# Fitting an antibody to baculoviral IAP repeat containing 5

A methionine on a helix of the target, baculoviral IAP repeat containing 5 from Archosauria, offered its flexible, greasy side chain to both chains of an antibody Fv. Nearby, a target loop presented a tyrosine and an asparagine.

Target sequence: MLLKELGSASKLLSDFKDMYEYENRLKTFTNWPFRENCKCTPENMAKAGFVHCPDENEPDVVKCFFCLIELEGWEPNDDPWNEHIKRYNCGFLALTKPFDDLTMEEYYMLEMTRLRTFLVSVNQIILI

Starting antibody: VH: QITLKESGPTLVKPTQTLTLTCTFSGFSLSSGGARTSWIRQPPGKALEWLASIPYEDVKLYNPSLKSRLTVTKDTSKNQVVLTMTNMDPVDTATYYCARLILINLGYWGQGTLVTVSS VL: DIQMTQSPSSLSTSVGDRVTITCRASQDIKFHVAWYQQKPGKAPKLLIYDAAILQSGVASRFSGSGSGTDFTFTISSLQPEDVATYFCQQNFKIEATFGQGTKLEIK

Predicted complex (target, then binder):
Amino acid sequence: MLLKELGSASKLLSDFKDMYEYENRLKTFTNWPFRENCKCTPENMAKAGFVHCPDENEPDVVKCFFCLIELEGWEPNDDPWNEHIKRYNCGFLALTKPFDDLTMEEYYMLEMTRLRTFLVSVNQIILI
Amino acid sequence: QITLKESGPTLVKPTQTLTLTCTFSGFSLSSGGARTSWIRQPPGKALEWLASIPYEDVKLYNPSLKSRLTVTKDTSKNQVVLTMTNMDPVDTATYYCARLILINLGYWGQGTLVTVSS
Amino acid sequence: DIQMTQSPSSLSTSVGDRVTITCRASQDIKFHVAWYQQKPGKAPKLLIYDAAILQSGVASRFSGSGSGTDFTFTISSLQPEDVATYFCQQNFKIEATFGQGTKLEIK
Repeated sequence: MLLKELGSASKLLSDFKDMYEYENRLKTFTNWPFRENCKCTPENMAKAGFVHCPDENEPDVVKCFFCLIELEGWEPNDDPWNEHIKRYNCGFLALTKPFDDLTMEEYYMLEMTRLRTFLVSVNQIILI
Repeated sequence: QITLKESGPTLVKPTQTLTLTCTFSGFSLSSGGARTSWIRQPPGKALEWLASIPYEDVKLYNPSLKSRLTVTKDTSKNQVVLTMTNMDPVDTATYYCARLILINLGYWGQGTLVTVSS
Repeated sequence: DIQMTQSPSSLSTSVGDRVTITCRASQDIKFHVAWYQQKPGKAPKLLIYDAAILQSGVASRFSGSGSGTDFTFTISSLQPEDVATYFCQQNFKIEATFGQGTKLEIK
């Protein structure tokens, strides 16, 4: 049902709004497999905009809350920031200040871009 | 009103180092962050991105020019500075500084033409 | 390196006409295209970002569309003050690249 899929997607968009906060992203990495002697620590993953999205067969799947890029197959020496930005010029990574320090212009552009990312994703379902 | 202005030499000899300064008015770099890109445009040609300093210690460079470029910030003077070493006549261009709104080049200076010739 | 190929390279048309300029990326860049207007001797002005979003203060006759590799910039009714060079820019990757431009003139 298209309405069911739109409802689920709308909930995801709303839930990911809370992920602007570093602490909320960090909390998702409770069961993250890399903690010591590595660059891809929970702290560095969260700094790079990622949330942990594990499944049964892939314990290291992450997704950026803002641009929705999904990465897996992490190795200890992978730097989360570098792996993210080299693949995609993510608007969230352009921010090196806390979310609370955003101007209204910056906030508006971030949310417009996040909404458009969501709408492009939904368009694959609706319009083929 | 936010404005940017490029300043520096208009004539440079081959092999010399170019230093360009972007001066901001209408806000403070210490509170609003640098969020600056440098872009050049050779006469009659496409724009070329050179470097960005989007915030404090983050510095990004065009890979083909990286060894020649340095961008720095001086918050006390409200300025961002571009240095480009080993200038060549092919580097003749109008040089712009622009302020980023996230990843978009939202505000531009008027540009300064730099000619590199013997 | 992502190449942005614009067409046409120049265009001459009449006041009131609809203008269409296209830009093709050498790879999928999702919606990460910006469109700029540059008048002779002036700095570029951002018109459109994220392929279709109008920058604040830009006239509503300007619009953009597209995703993936093919992007379109449209002026719905050409005005005399719209004489300029227009170009696209990808910012999908950190290494921003620009189209070569389309010079727009009025007959």

All structures and binding outcomes here were computed, with no experiment behind them. Numbering runs sequentially along each chain. Antibody residues are labelled heavy or light, and all others belong to the target. Each step modified the template, meaning the best design so far.

## Step 1: heavy Asn104 to Pro, light Phe92 to Val

Heavy Asn104 in CDR-H3 grazed Met109, while light Phe92 in CDR-L3 lay against Tyr88 and shared a backbone hydrogen bond with Asn89. Replacing both reduced predicted binding, and no reliable pose emerged. Proline may have strained its loop, or valine may have covered Tyr88 poorly.

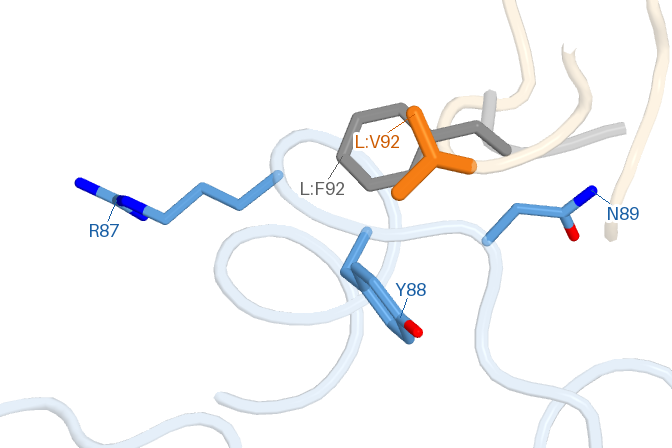
Light Phe92 to Val beside Tyr88 and Asn89, with the old side chain gray, the new orange and target residues blue. These views use one predicted model apiece and draw its polar contacts as dashes; the text goes by what most predictions agree on, which may be fewer bonds.

## Step 2: heavy Ser31 to Gln, heavy Ile103 to Ser

Heavy Ser31 in CDR-H1 had no lasting contact, whereas heavy Ile103 rested on Asn89. The pair was computed to be strongly unfavorable. The pose was uncertain, but losing isoleucine's nonpolar bulk seemed the likelier cause.

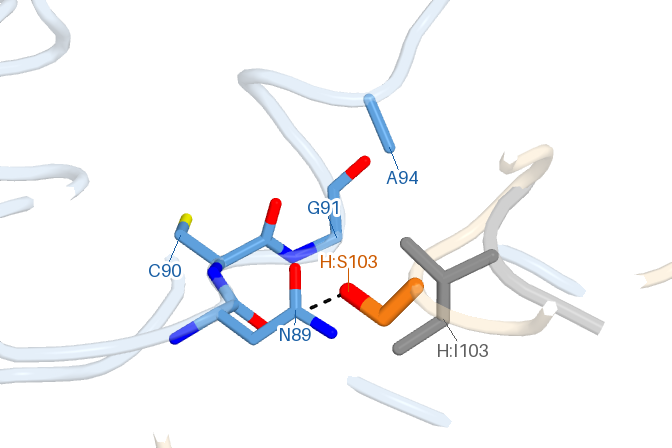
Heavy Ile103 to Ser near Asn89, Cys90 and Ala94.

## Step 3: heavy Ile101 to Val, light Phe31 to Leu

Heavy Ile101 touched Glu105 and Met109, and light Phe31 in CDR-L1 covered Arg116, Thr117 and Val120. These substitutions were predicted to diminish binding and gave no dependable pose. Both kept hydrophobic character, so lost reach may have mattered.

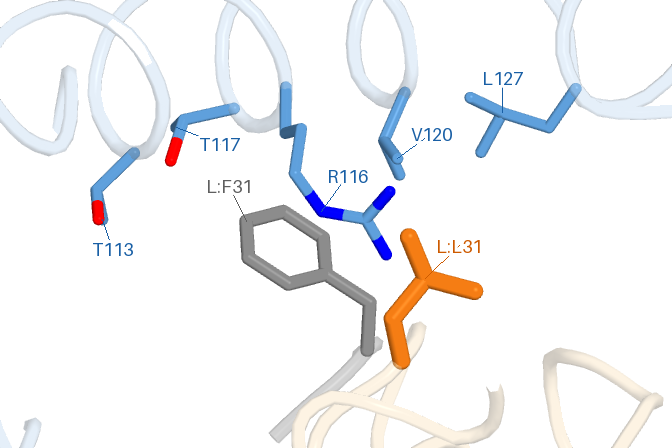
Light Phe31 to Leu near Arg116, Thr117 and Val120.

## Step 4: heavy Tyr55 to Thr, heavy Ile101 to Asn

Heavy Tyr55 in CDR-H2 leaned on Thr96, and heavy Ile101 on Glu105 and Met109. Predicted binding was sharply reduced, and the antibody could not be placed confidently. Removing a ring or putting a polar amide beside methionine could each have cost packing.

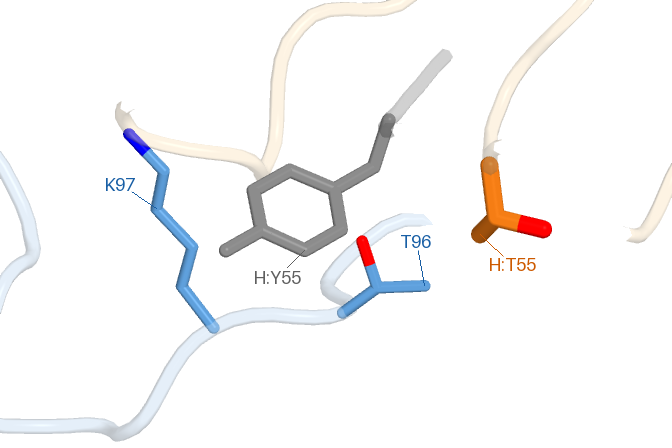
Heavy Tyr55 to Thr near Thr96 and Lys97, with the variant laid onto the template's pose.

## Step 5: heavy Ile103 to Leu

Heavy Ile103, which contacted Asn89, was exchanged for its isomer. This was computed to be unfavorable, so the starting design remained the template. No trustworthy pose showed why, though branching may have mattered, since size was preserved.

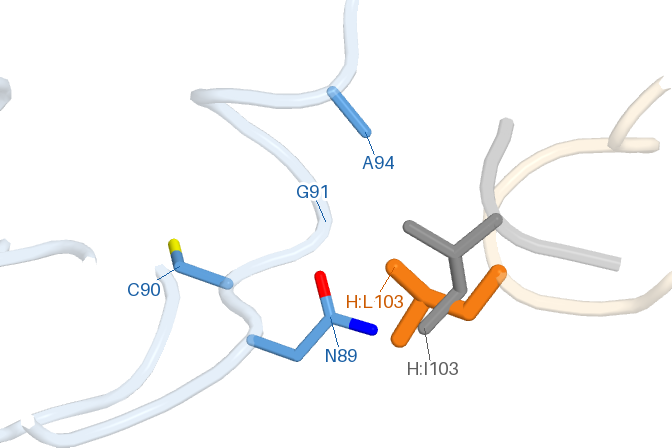
Heavy Ile103 to Leu near Asn89, Gly91 and Ala94.

## Step 6: heavy Gly32 to Glu

Heavy Gly32 in CDR-H1 made no consistent contact. Glutamate was predicted to boost binding and entered the template. It only brushed Thr96 and Lys97, while light Asp50 gained packing against Thr113. Attraction to the positive Lys97 was a plausible reason, as was a less floppy loop.

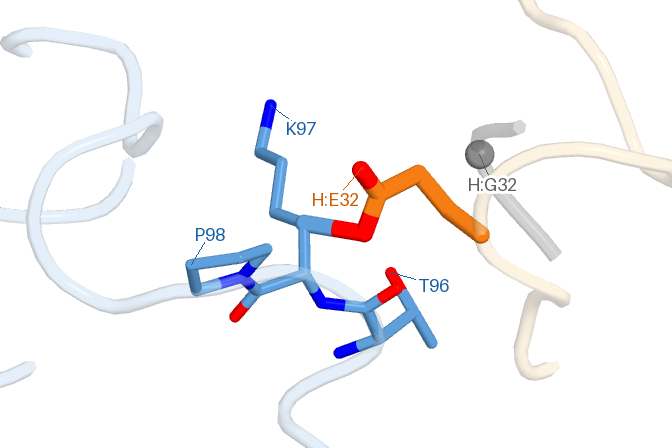
Heavy Gly32 to Glu near Thr96 and Lys97, with the earlier antibody laid onto the variant's pose.

## Step 7: light Lys93 to Arg, light Ile94 to Val

In CDR-L3, light Lys93 skimmed Lys86, Arg87 and Asn89, and light Ile94 sat against Ile85 and Asn89. Predicted binding was essentially unchanged, and neither substitution was kept. Both conservative replacements preserved those contacts. A new hydrogen bond from heavy Tyr55 to Trp81 brought no evident net benefit.

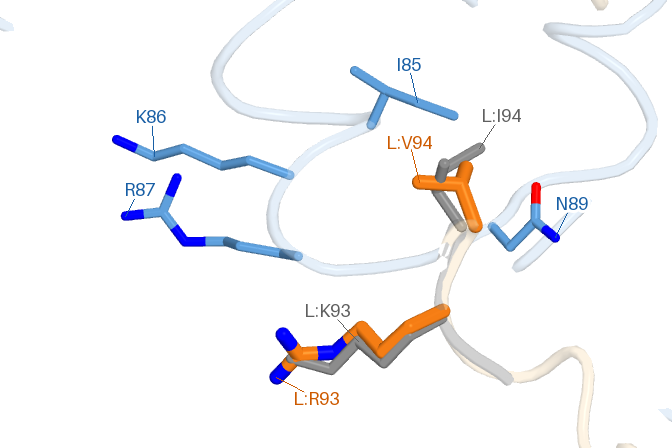
Light Lys93 to Arg and Ile94 to Val near Ile85, Arg87 and Asn89.

## Step 8: light Ala52 to Arg, light Ile53 to Leu

In CDR-L2, light Ala52 just reached Arg116, and light Ile53 met Met112. The combination was computed to be unfavorable. Both new side chains pressed against Arg116, bringing two positive charges together. Heavy Tyr55 lost its packing with Thr96, as did heavy Ile101 and Asn104 with Met109, perhaps because repulsion shifted the antibody.

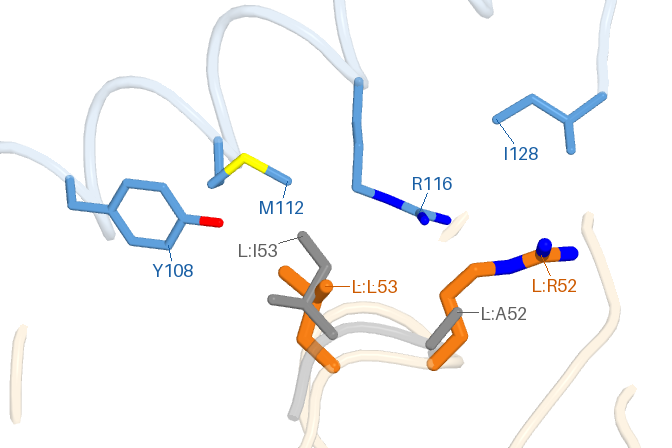
Light Ala52 to Arg and Ile53 to Leu near Met112 and Arg116.

## Step 9: heavy Asn104 to Val

In the current template, heavy Asn104 rested against Met109. Valine left predicted binding about the same and was not adopted. It touched the same methionine, suggesting that a small nonpolar group offered little extra.

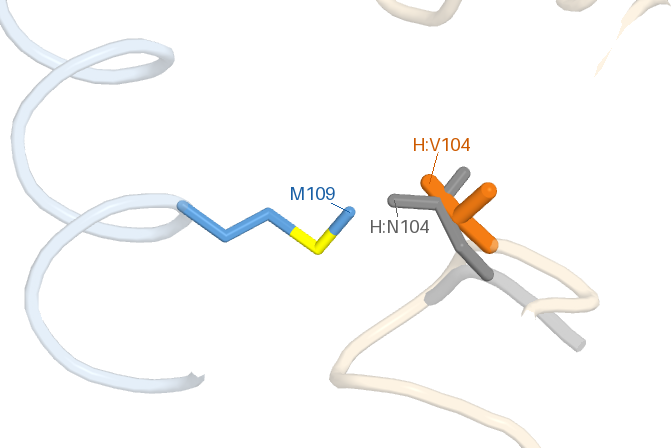
Heavy Asn104 to Val beside Met109.

## Step 10: heavy Arg35 to Glu, heavy Ile103 to Leu

Heavy Arg35 in CDR-H1 lightly touched Ala94 and Thr96, and heavy Ile103 still contacted Asn89. Predicted binding was reduced, even though glutamate settled against Thr96 and leucine spread across Asn89, Cys90, Gly91 and Ala94. These contacts did not explain the loss. Leucine alone had already fared poorly, leaving the charge reversal's role unclear.

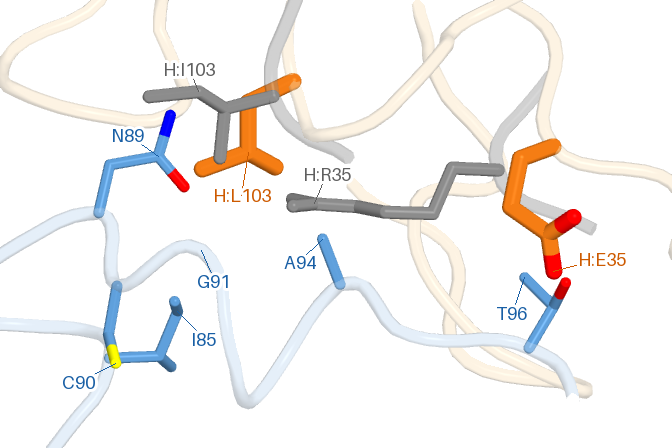
Heavy Arg35 to Glu and Ile103 to Leu near Asn89, Ala94 and Thr96.

## Step 11: light Tyr49 to Met

Light Tyr49, a framework residue, lay against Met109. Its replacement was predicted to diminish binding and yielded no convincing pose. A rigid ring probably supported the target's methionine better than another flexible chain could.

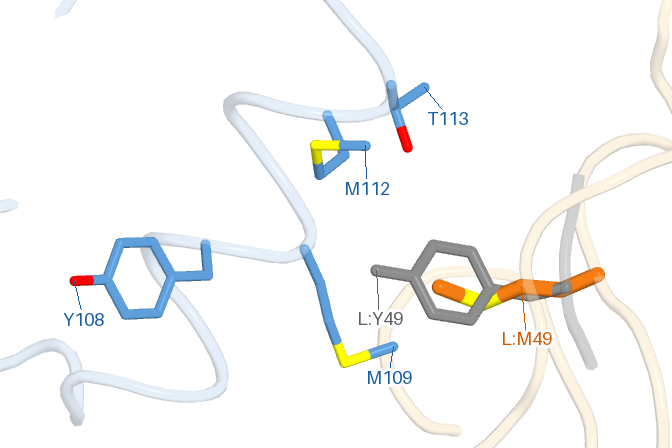
Light Tyr49 to Met near Met109, Met112 and Thr113.

## Step 12: heavy Glu32 to Thr, heavy Tyr55 to Trp

Heavy Glu32 brushed Thr96 and Lys97, while heavy Tyr55 leaned on Thr96. This pair was computed to be unfavorable. Tryptophan reached Trp81, Ile85 and Thr96, but threonine only grazed Thr96. Losing the charge near Lys97 may have outweighed the added packing, or the larger ring may have fitted awkwardly.

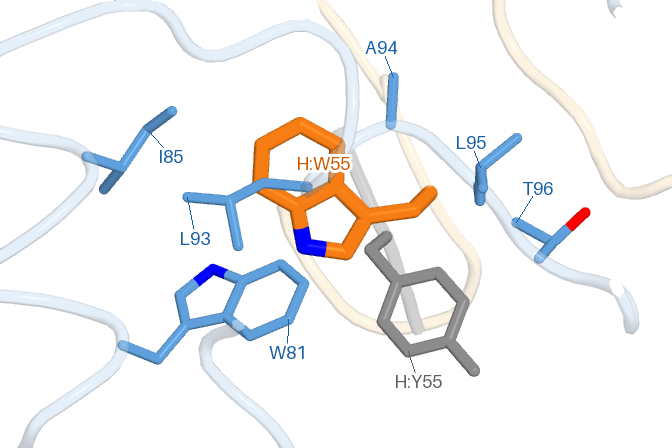
Heavy Tyr55 to Trp near Trp81, Ile85 and Thr96.

## Step 13: heavy Asn104 to Phe, light Lys93 to Arg

Heavy Asn104 contacted Met109, and light Lys93 skimmed Lys86, Arg87 and Asn89. Predicted binding was improved, and both substitutions joined the template. Phenylalanine lay against Met109, arginine hydrogen-bonded to the Arg87 backbone, and heavy Tyr55 gained contact with Leu93. Aromatic rings pair well with methionine, and the arginine had been part of a neutral pair in step 7. That pointed toward phenylalanine, although neither substitution was tested alone.

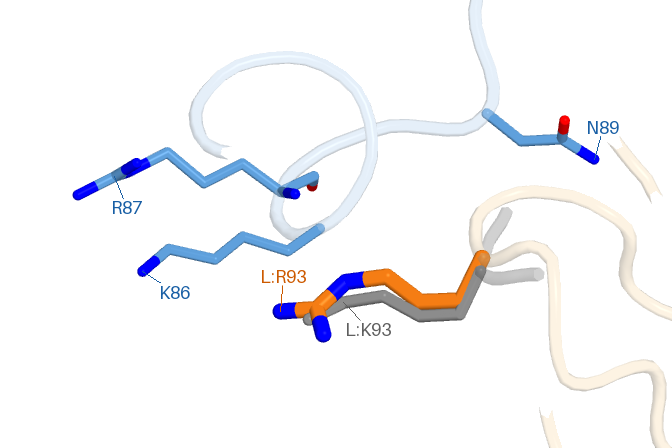
Light Lys93 to Arg near Lys86, Arg87 and Asn89.

## Step 14: heavy Phe104 to Ala, light Arg93 to Asp

Heavy Phe104 covered Met109, and light Arg93 bonded to the Arg87 backbone. Changing both was predicted to diminish binding greatly. Alanine made no stable contact, and aspartate merely grazed Asn89. The two lost interactions probably outweighed a new backbone hydrogen bond between heavy Glu32 and Thr96.

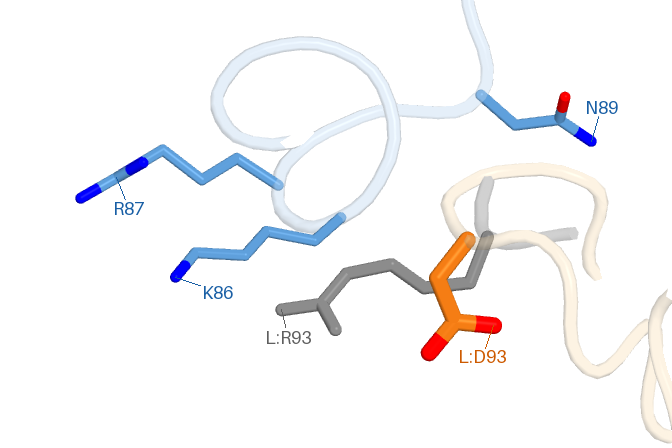
Light Arg93 to Asp near Lys86, Arg87 and Asn89.

## Step 15: heavy Val58 to Leu, light His32 to Asn

Heavy Val58 in CDR-H2 had no persistent contact, while light His32 in CDR-L1 rested against Tyr88 and hydrogen-bonded to it. The pair was computed to be favorable and was carried forward. Asparagine kept both interactions and leucine gained none, so the contacts left the improvement unexplained.

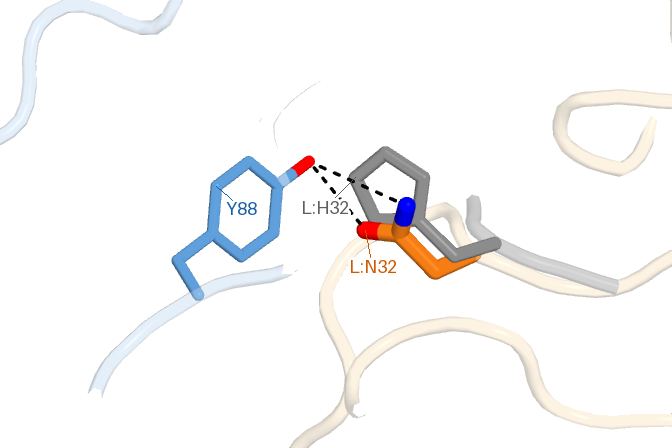
Light His32 to Asn beside Tyr88.

## The resulting design

The best design combined heavy Gly32 to Glu, Val58 to Leu and Asn104 to Phe with light His32 to Asn and Lys93 to Arg. Its predicted binding was greatly improved over the start, with moderate confidence in the modelled interface.

Final antibody: VH: QITLKESGPTLVKPTQTLTLTCTFSGFSLSSEGARTSWIRQPPGKALEWLASIPYEDLKLYNPSLKSRLTVTKDTSKNQVVLTMTNMDPVDTATYYCARLILIFLGYWGQGTLVTVSS VL: DIQMTQSPSSLSTSVGDRVTITCRASQDIKFNVAWYQQKPGKAPKLLIYDAAILQSGVASRFSGSGSGTDFTFTISSLQPEDVATYFCQQNFRIEATFGQGTKLEIK

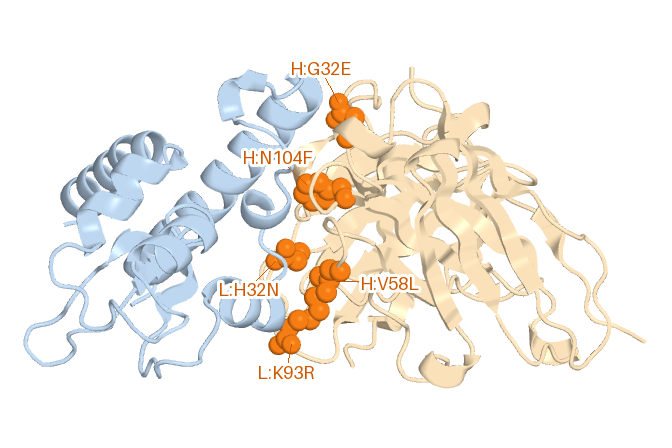
The final complex, with the target pale blue, the antibody pale orange and the substituted side chains as orange spheres.

## What the predictions favored

The predictions favored a nonpolar enclosure for Met109, built from aliphatic heavy Ile101 and Leu102 and the rings of heavy Phe104 and light Tyr49. Farther along the helix, aromatic light Phe31 covered Arg116, Thr117 and Val120, and light Asp50 hydrogen-bonded to Thr113.

Around Tyr88 and Asn89, the preferred design combined shape with hydrogen bonding: beta-branched heavy Ile103, aromatic light Phe92, polar light Asn32, and light Arg93 reaching the Arg87 backbone. An acid suited heavy position 32, which ultimately formed a salt bridge with Lys97.

The clearest things to avoid were leucine at heavy 103 and methionine at light 49, each of which reduced predicted binding alone. Paired substitutions also argued against shrinking the hydrophobic contact residues, making them polar, or adding positive charge beside Arg116. Touching more target residues did not by itself earn a better prediction.